Engineer: The site on Csm2, a CRISPR system Cms protein from Hydrogenothermaceae, mixes exposed hydrophobic and aromatic side chains with lysines, arginine and acidic residues. How does an 81-residue helical minibinder cover the greasy parts while accommodating the charges?

The target sequence is MKDRDFRNQGQYQRHSEEIQKLIKKIREGQNLASVLKPEEFAKPGGYAEKIVEELRNKLKTSQLRKIFTEIKNICEVQIKKPDSSKVEIYLLYPKLAYSMGRGLMPEDFYNLMEACLNKLENGSKEDFERFLQFITAIVAYNKKYDR

The starting binder is QDDFFARFVAFAEDNGDDEEVNQFFDDLSEDVKEAYRESRNEDETEEERRARDRRLLAALRRRFSRFIDRLKARRRRRRRR

This is the structural model for those sequences.
């Protein structure tokens, strides 16, 4: 009989369910700024901390920081020059997919990032500002698990 | 559109090591950043920007193809050994 750890399944499913609800909200929303709320993602127990908890055993900290540094840099360029090229956003898709295929990030995180990037392809300055706040919160919570 | 990137990712997962694939991605990203640091056309229309993006993306796709060709050549050498 295969072991069935209902506590682990229940806890894992609960985090995944909340992340899936966020993904759905982003996909259905008009833009990122209207759906990503700092009071929902930045606080303890919010989305940013839950995402980091899911990643801590699946992605080395140096790899996570490298990916987020690049995303952060793209956001900063778009905030400063909103009419700049969107090509770097398109290049993130194969980069993220490669990381997921290597087991460096869970599928829920890939799907969350993909949903955000889809909205950012036509995103305003405010959308990039909100996304930058979101990834900054993720990076901040990640430091709690860094050696 | 996504089919090209999906095929690239699948081949790179099977045939590349993480260091060389990540370095390839880093080189591409730096080239894009450099191209836009050098552009100061504040009067560019949206259509002009999209045309520039299409040309840049086409050039980058050729770099994806050359990287894959390098991996294919290495796989052929390993098969002989």
């Amino acid at each position: 009989m295969k072991d069935r750890d209902f506590r682990n399944q229940g806890q894992y499913q609960r985090h995944s369910e909340e992340i899936q609800k966020l993904i759905k909200k982003i996909r259905e929303g008009q833009n990122l700024a209207s759906v990503l709320k700092p009071e929902e993602f930045a606080k303890p127990g919010g989305y940013a901390e839950k995402i980091v908890e899911e990643l801590r055993n699946k992605l080395k900290t140096s790899q996570l920081r490298k990916i987020f540094t690049e995303i952060k840099n793209i956001c900063e360029v778009q905030i400063k020059k909103p009419d700049s090229s969107k090509v770097e956003i398109y290049l993130l898709y194969p980069k993220l997919a490669y990381s997921m295929g290597r087991g460096l990030m869970p599928e829920d995180f890939y799907n969350l990032m993909e949903a955000c990037l889809n909205k950012l392809e036509n995103g305003s300055k405010e959308d990039f500002e909100r996304f930058l706040q979101f990834i900054t919160a993720i990076v901040a919570y990640n430091k709690k698990y860094d050696r | 559109q996504d089919d090209f990137f999906a095929r690239f990712v699948a081949f790179a997962e099977d045939n590349g090591d993480d260091e060389e694939v990540n370095q390839f991605f880093d080189d591409l990203s730096e080239d894009v950043k450099e191209a836009y640091r050098e552009s100061r056309n504040e009067d560019e229309t949206e259509e002009e920007r999209r045309a520039r993006d299409r040309r840049l993306l086409a050039a980058l796709r050729r770099r994806f193809s050359r990287f894959i060709d390098r991996l294919k050549a290495r796989r052929r050498r390993r098969r002989r050994r």

Analyst: Its first two helices lie against the target's Pro94, Ala97 and Tyr98, while its second and third meet Val87, Leu91 and the loop around Ser85. Every structure and outcome here is computed, so each verdict reflects a prediction and not an experiment.

Engineer: What does S29T/L57F do? The binder's Ser29 hydrogen-bonds to the target's Glu70, and its Leu57 grazes Val87.

Analyst: Predicted binding is weaker, and the variant has no reliable placement on the target. Both edits add bulk, so crowding is possible, but neither can be singled out. The starting design remains the current lead.

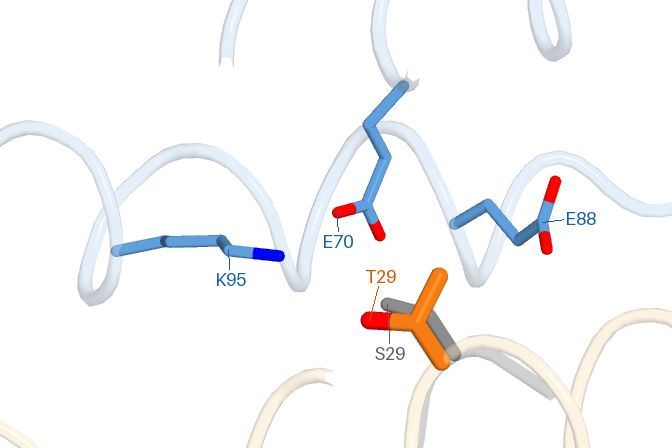
S29T near the target's Glu70, Glu88 and Lys95, with the variant laid onto the earlier design's pose, the old side chain gray, the new one orange and target residues blue. Only one of the repeated predictions is pictured each time, with dashes for its possible hydrogen bonds; some don't hold up in repeat predictions, and the text doesn't count them.

Engineer: And D53E/L60I? In the binder's third helix, Asp53 hydrogen-bonds to Ser85 and the Lys86 backbone and touches Val87, while Leu60 rests on Leu91.

Analyst: This also weakens predicted binding and leaves the pose uncertain. Glutamate moves the carboxylate outward and isoleucine branches closer to the backbone, so either might spoil a close fit.

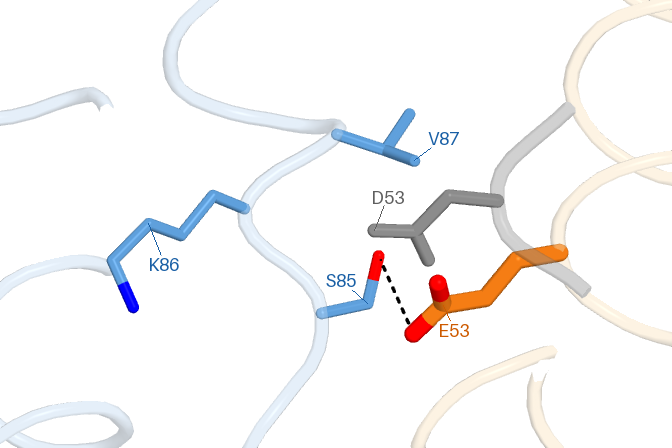
D53E beside the target's Ser85, Lys86 and Val87.

Engineer: What about E13V? Glu13, in the binder's first helix, lies against the target's Tyr98 and Gly101.

Analyst: Predicted binding is much stronger, and this becomes the current lead. Val13 keeps those contacts, touches Arg102 and hydrogen-bonds to it through the backbone. Elsewhere, the binder's Arg50 gains a hydrogen bond to Asn122. An aromatic ring beside a glycine probably suits a compact hydrocarbon better than a carboxylate, which is costly to strip of water.

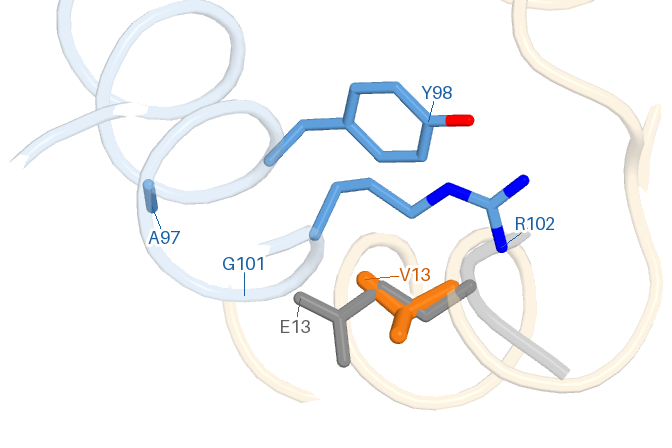
E13V among the target's Ala97, Tyr98, Gly101 and Arg102.

Engineer: How does L56V/A59L fare? The binder's Leu56 sits against Val87, and its Ala59 has no consistent partner on the target.

Analyst: It gives weaker predicted binding, so the current lead stands. Val56 only brushes Val87, Leu59 still finds no partner, and the Arg50 bond disappears, although the binder's Tyr36 gains one to Ser85. Shortening residue 56 may uncover Val87, but residue 59 could also contribute.

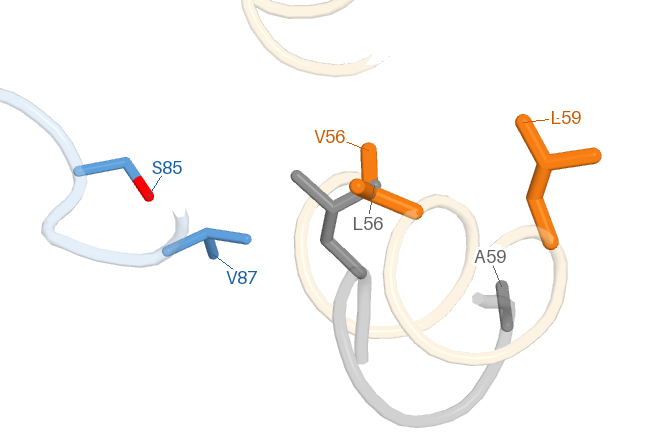
L56V/A59L with the target's Ser85 and Val87.

Engineer: Lys33, in the binder's second helix, touches the target's Glu88. What happens with K33R?

Analyst: Predicted binding is essentially unchanged, and the edit is not kept. Arg33 adds a salt bridge to Glu88, but the position was already positive, and an exposed ion pair competing with water may be worth little.

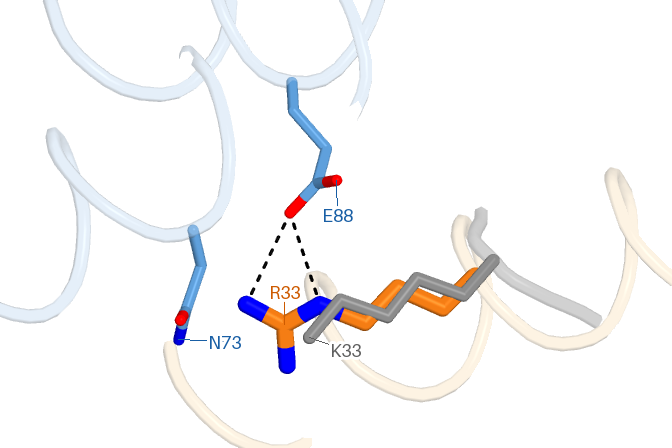
K33R near the target's Asn73 and Glu88.

Engineer: What of D17T/L57R? The binder's loop residue Asp17 skims Tyr98, and its Leu57 makes glancing contact with Val87 and Tyr90.

Analyst: Predicted binding is stronger, and both edits join E13V in the current lead. Arg57 settles against Tyr90, while Thr17 only skims Tyr98 and Arg102. The binder's Phe5 gains Tyr90 and Tyr93, and its Arg49 bonds to the Asp83 backbone, although the Ala12 contact with Tyr98 and the Arg50 bond are lost. Arginine's long chain and flat, charged tip can suit a tyrosine ring, which may explain the gain, but the credit belongs to the pair.

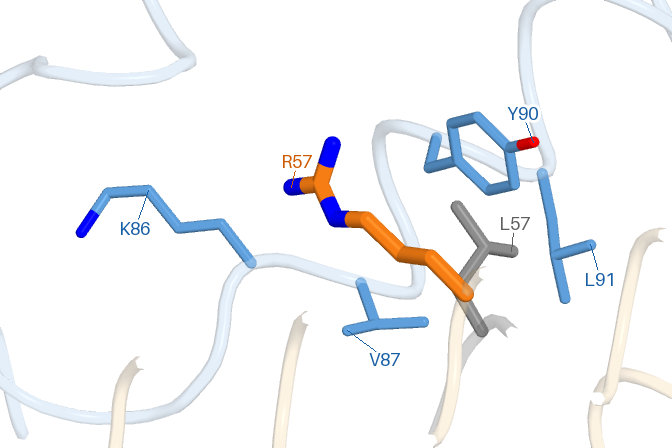
L57R with the target's Lys86, Val87, Tyr90 and Leu91.

Engineer: The binder's Arg49 now hydrogen-bonds to the backbone of Asp83. What does R49K change?

Analyst: Predicted binding stays about level, so arginine remains. Lys49 forms a salt bridge with Asp83 instead, apparently trading one polar contact for another of similar value.

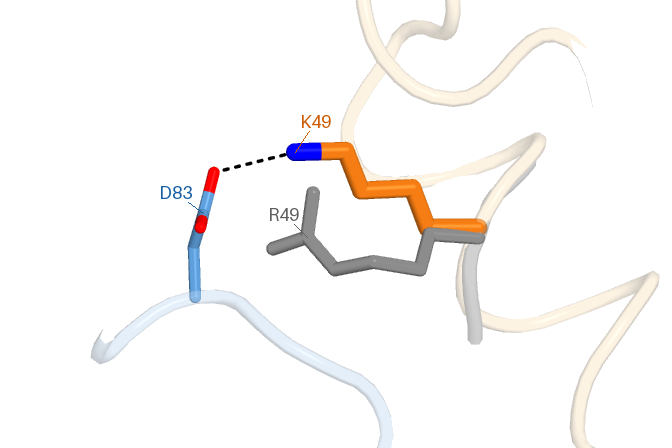
R49K beside the target's Asp83.

Engineer: And E42P? Glu42 is in a binder loop, with no lasting target contact.

Analyst: There is no appreciable change in predicted binding, and the edit is left out. Pro42 is just as detached, and the loop seems to tolerate its stiffer backbone.

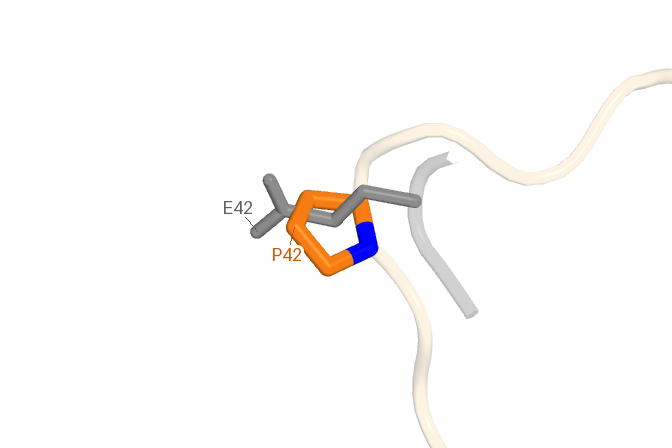
E42P, with no target residue close enough to be drawn.

Engineer: Consider V13F/D53G. The binder's Val13 meets Tyr98, Gly101 and Arg102, and its Asp53 bonds to Ser85 and touches Val87.

Analyst: Predicted binding is far weaker, with no dependable pose. Phenylalanine may be too large for the space valine fills, while glycine removes a hydrogen-bonding side chain and tends to loosen a helix. Either could account for it.

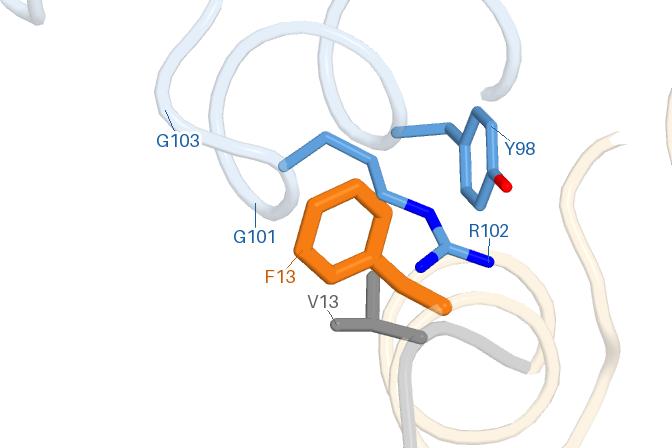
V13F near the target's Tyr98, Gly101, Arg102 and Gly103, with the variant laid onto the earlier design's pose.

Engineer: What about V9T/F25V? The binder's Val9 lies on Ala97 and Tyr98, and its Phe25 spans Pro94, Lys95 and Tyr98.

Analyst: The pair greatly weakens predicted binding, and its position on the target is unresolved. Threonine swaps a methyl for a hydroxyl, and valine falls well short of a phenyl ring. Both plausibly erode the nonpolar cover around Tyr98.

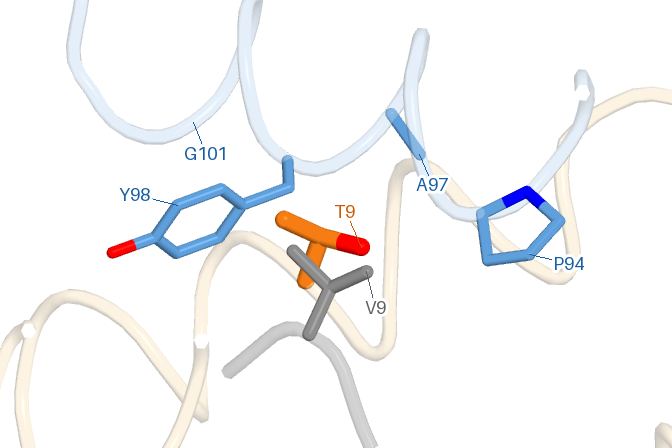
V9T among the target's Pro94, Ala97, Tyr98 and Gly101.

Engineer: How about F25L/Y36L? Phe25 has those same partners, and the binder's Tyr36 hydrogen-bonds to Ser85 and leans on Val87.

Analyst: Predicted binding holds roughly steady, and the current lead stays. Leu25 keeps Lys95 and Tyr98 but loses Pro94, while Leu36 simply touches Ser85. Neither ring appears essential when a sizeable hydrophobic side chain replaces it.

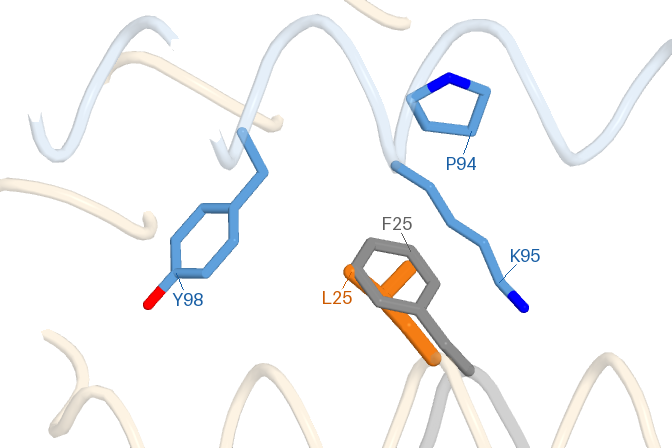
F25L against the target's Pro94, Lys95 and Tyr98.

Engineer: What happens with L28K/D53E? The binder's Leu28 covers Leu91, and its Asp53 engages Ser85 and Val87.

Analyst: Much weaker binding is predicted. Lys28 gives up Leu91 for a salt bridge with Glu88. Glu53 bonds to Ser85 and the Lys86 backbone but leaves Val87, and the binder's Ser29 loses the hydrogen bond it makes to Lys95 in the current lead. The new polar contacts probably fail to repay the lost hydrophobic ones, though the edits cannot be separated.

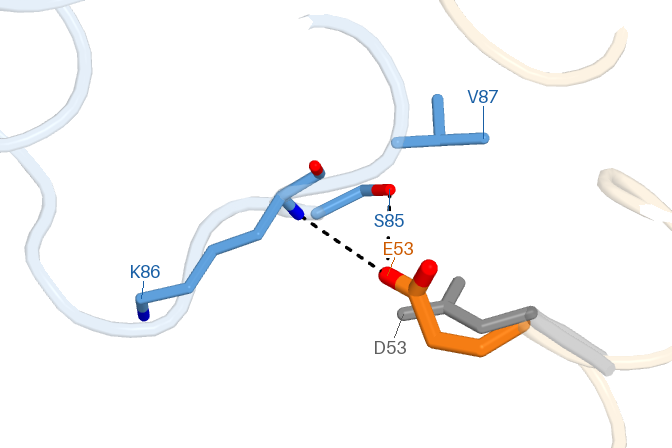
D53E with the target's Ser85, Lys86 and Val87.

Engineer: And V9I/N22S? The binder's Val9 contacts Ala97 and Tyr98, while its Asn22 lightly touches Lys66 and Tyr98.

Analyst: Predicted binding comes out far weaker. Ile9 keeps valine's partners and adds Pro94, and Ser22 loses steady contact with the target. These modest shifts do not explain so large a drop.

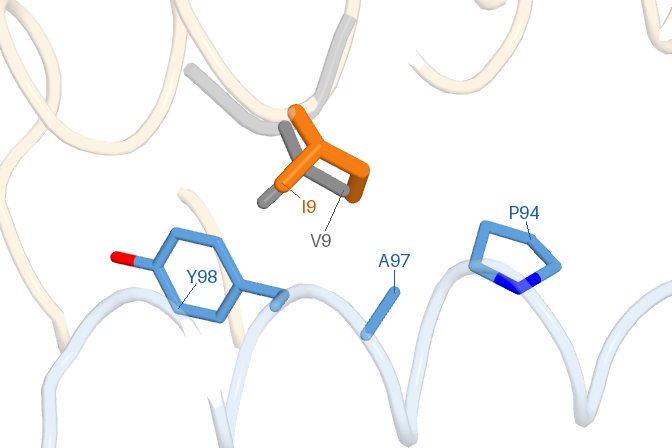
V9I beside the target's Pro94, Ala97 and Tyr98.

Engineer: What does K33R do on the current lead, where the binder's Lys33 still touches Glu88?

Analyst: Once again, predicted binding is about the same, and lysine stays. Arg33 forms the salt bridge here too, suggesting that it adds little in either background.

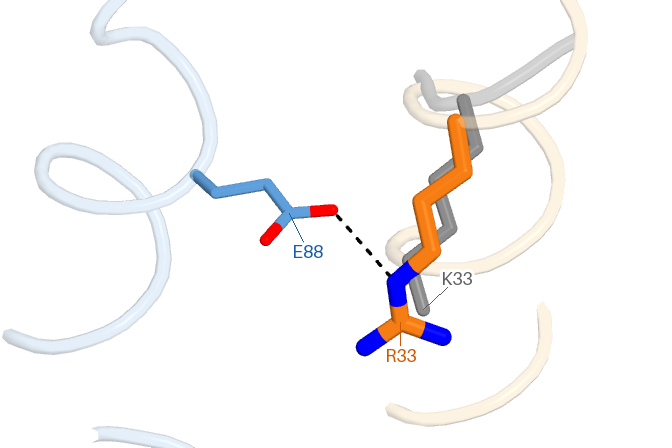
K33R next to the target's Glu88.

Engineer: What about F25Y/R57L? The binder's Phe25 sits over Pro94, Lys95 and Tyr98, and its Arg57 rests on Tyr90.

Analyst: The variant is much weaker in predicted binding. Tyr25 hydrogen-bonds to the backbone at Pro94 and Lys95 but loses Tyr98. Leu57 touches Val87 and Tyr90, while the binder's Phe5 loses Tyr90 and Tyr93, and its Ser29 lets go of Lys95. The hydroxyl may displace the ring at 25, and removing Arg57 may undo the earlier gain, but their shares are unknown.

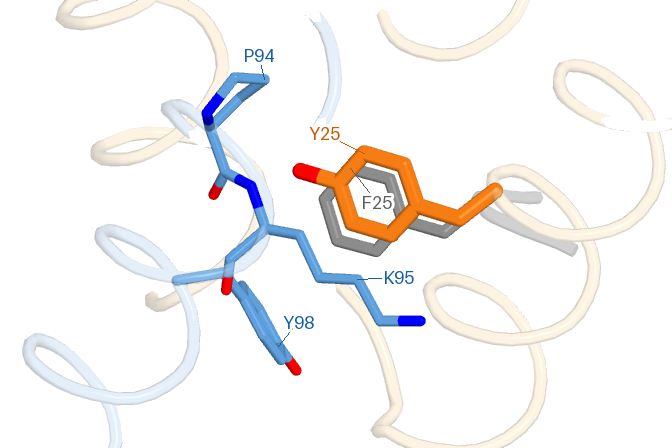
F25Y with the target's Pro94, Lys95 and Tyr98.

Engineer: How does D53I/L56V fare? Both binder residues touch Val87, and Asp53 also bonds to Ser85.

Analyst: It leaves predicted binding far weaker. Ile53 has no stable target contact, Val56 hardly reaches Val87, and the binder's Phe5 loses Tyr93. The third helix seems to lose its hold here. Every variant replacing Asp53 so far is predicted to bind more weakly, though each carries a second edit.

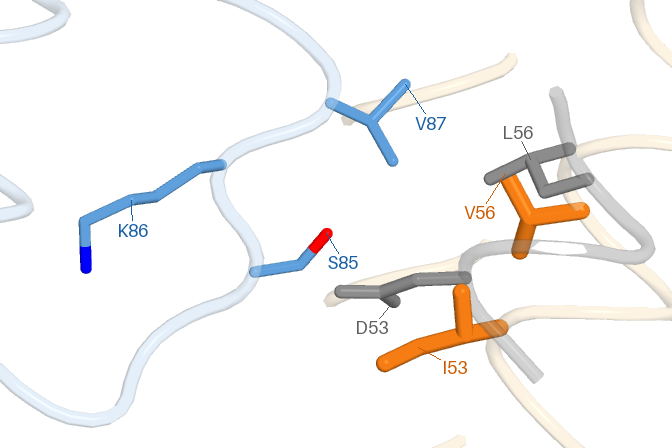
D53I/L56V near the target's Ser85, Lys86 and Val87.

Engineer: And V9M alone, where the binder's valine lies on Ala97 and Tyr98?

Analyst: Predicted binding weakens sharply. Met9 keeps both partners, and the binder's Arg57 gains a salt bridge to Glu121, but hydrogen bonds from Ser29 to Lys95, Arg49 to Asp83 and Asp53 to Ser85 vanish. The longer side chain may shift the whole binder. With the threonine and isoleucine variants, this suggests that both size and nonpolar character matter at position 9.

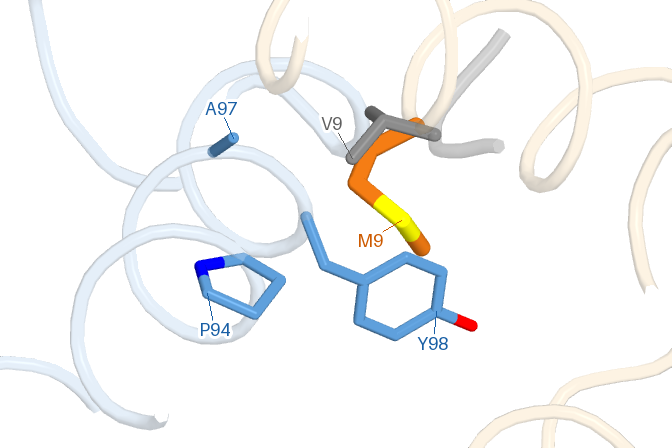
V9M among the target's Pro94, Ala97 and Tyr98.

Engineer: What does N22K do? The binder's Asn22 just brushes Lys66 and Tyr98.

Analyst: Predicted binding is far weaker, and no trustworthy pose emerges. Repulsion from Lys66 is plausible, but the serine variant also fared poorly without adding charge. Unless V9I explains that result, asparagine may offer a fit that its light contacts do not reveal.

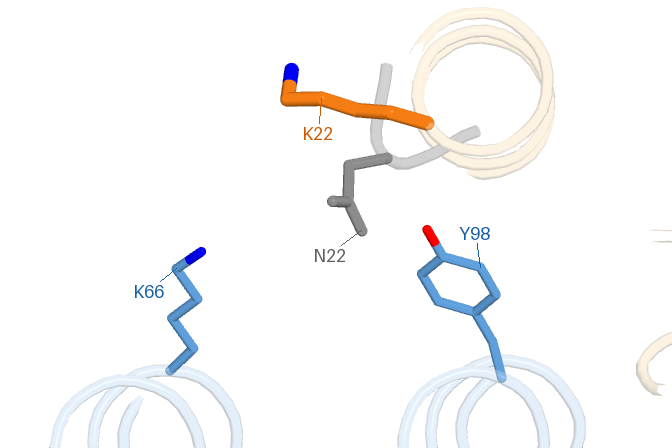
N22K near the target's Lys66 and Tyr98.

Engineer: Which design is best overall?

Analyst: The one carrying E13V/D17T/L57R, with a confidently modelled interface and much stronger predicted binding than the start.

Its sequence is QDDFFARFVAFAVDNGTDEEVNQFFDDLSEDVKEAYRESRNEDETEEERRARDRRLRAALRRRFSRFIDRLKARRRRRRRR

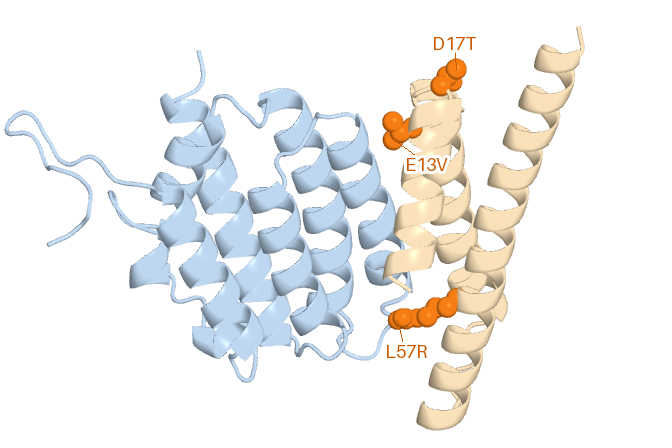
The whole final complex, with the target pale blue, the binder pale orange and side chains that differ from the start as orange spheres.

Engineer: So what does this target want from a binder?

Analyst: The predictions favor closely fitted nonpolar cover around the target's Tyr98, with compact valines at binder positions 9 and 13, supported by Val21 and by phenylalanine or leucine at 25. The binder's Phe5, Leu28, Val32, Leu56, Leu60 and Phe64 extend that cover across Val87, Tyr90, Leu91 and Pro94. At the margins, the predictions favor keeping Asn22, Asp53 against Ser85, and Arg57 against Tyr90 together with Thr17, although the evidence for the last three comes from paired edits.

Single edits argue against glutamate at binder position 13, methionine at 9 and lysine at 22. Paired edits also caution against a bulky residue at 13, valine or tyrosine at 25, a charge at 28 and a shorter side chain at 56. Swapping lysine and arginine at 33 or 49 makes little predicted difference, so the fit on the hydrophobic patch deserves attention before extra salt bridges.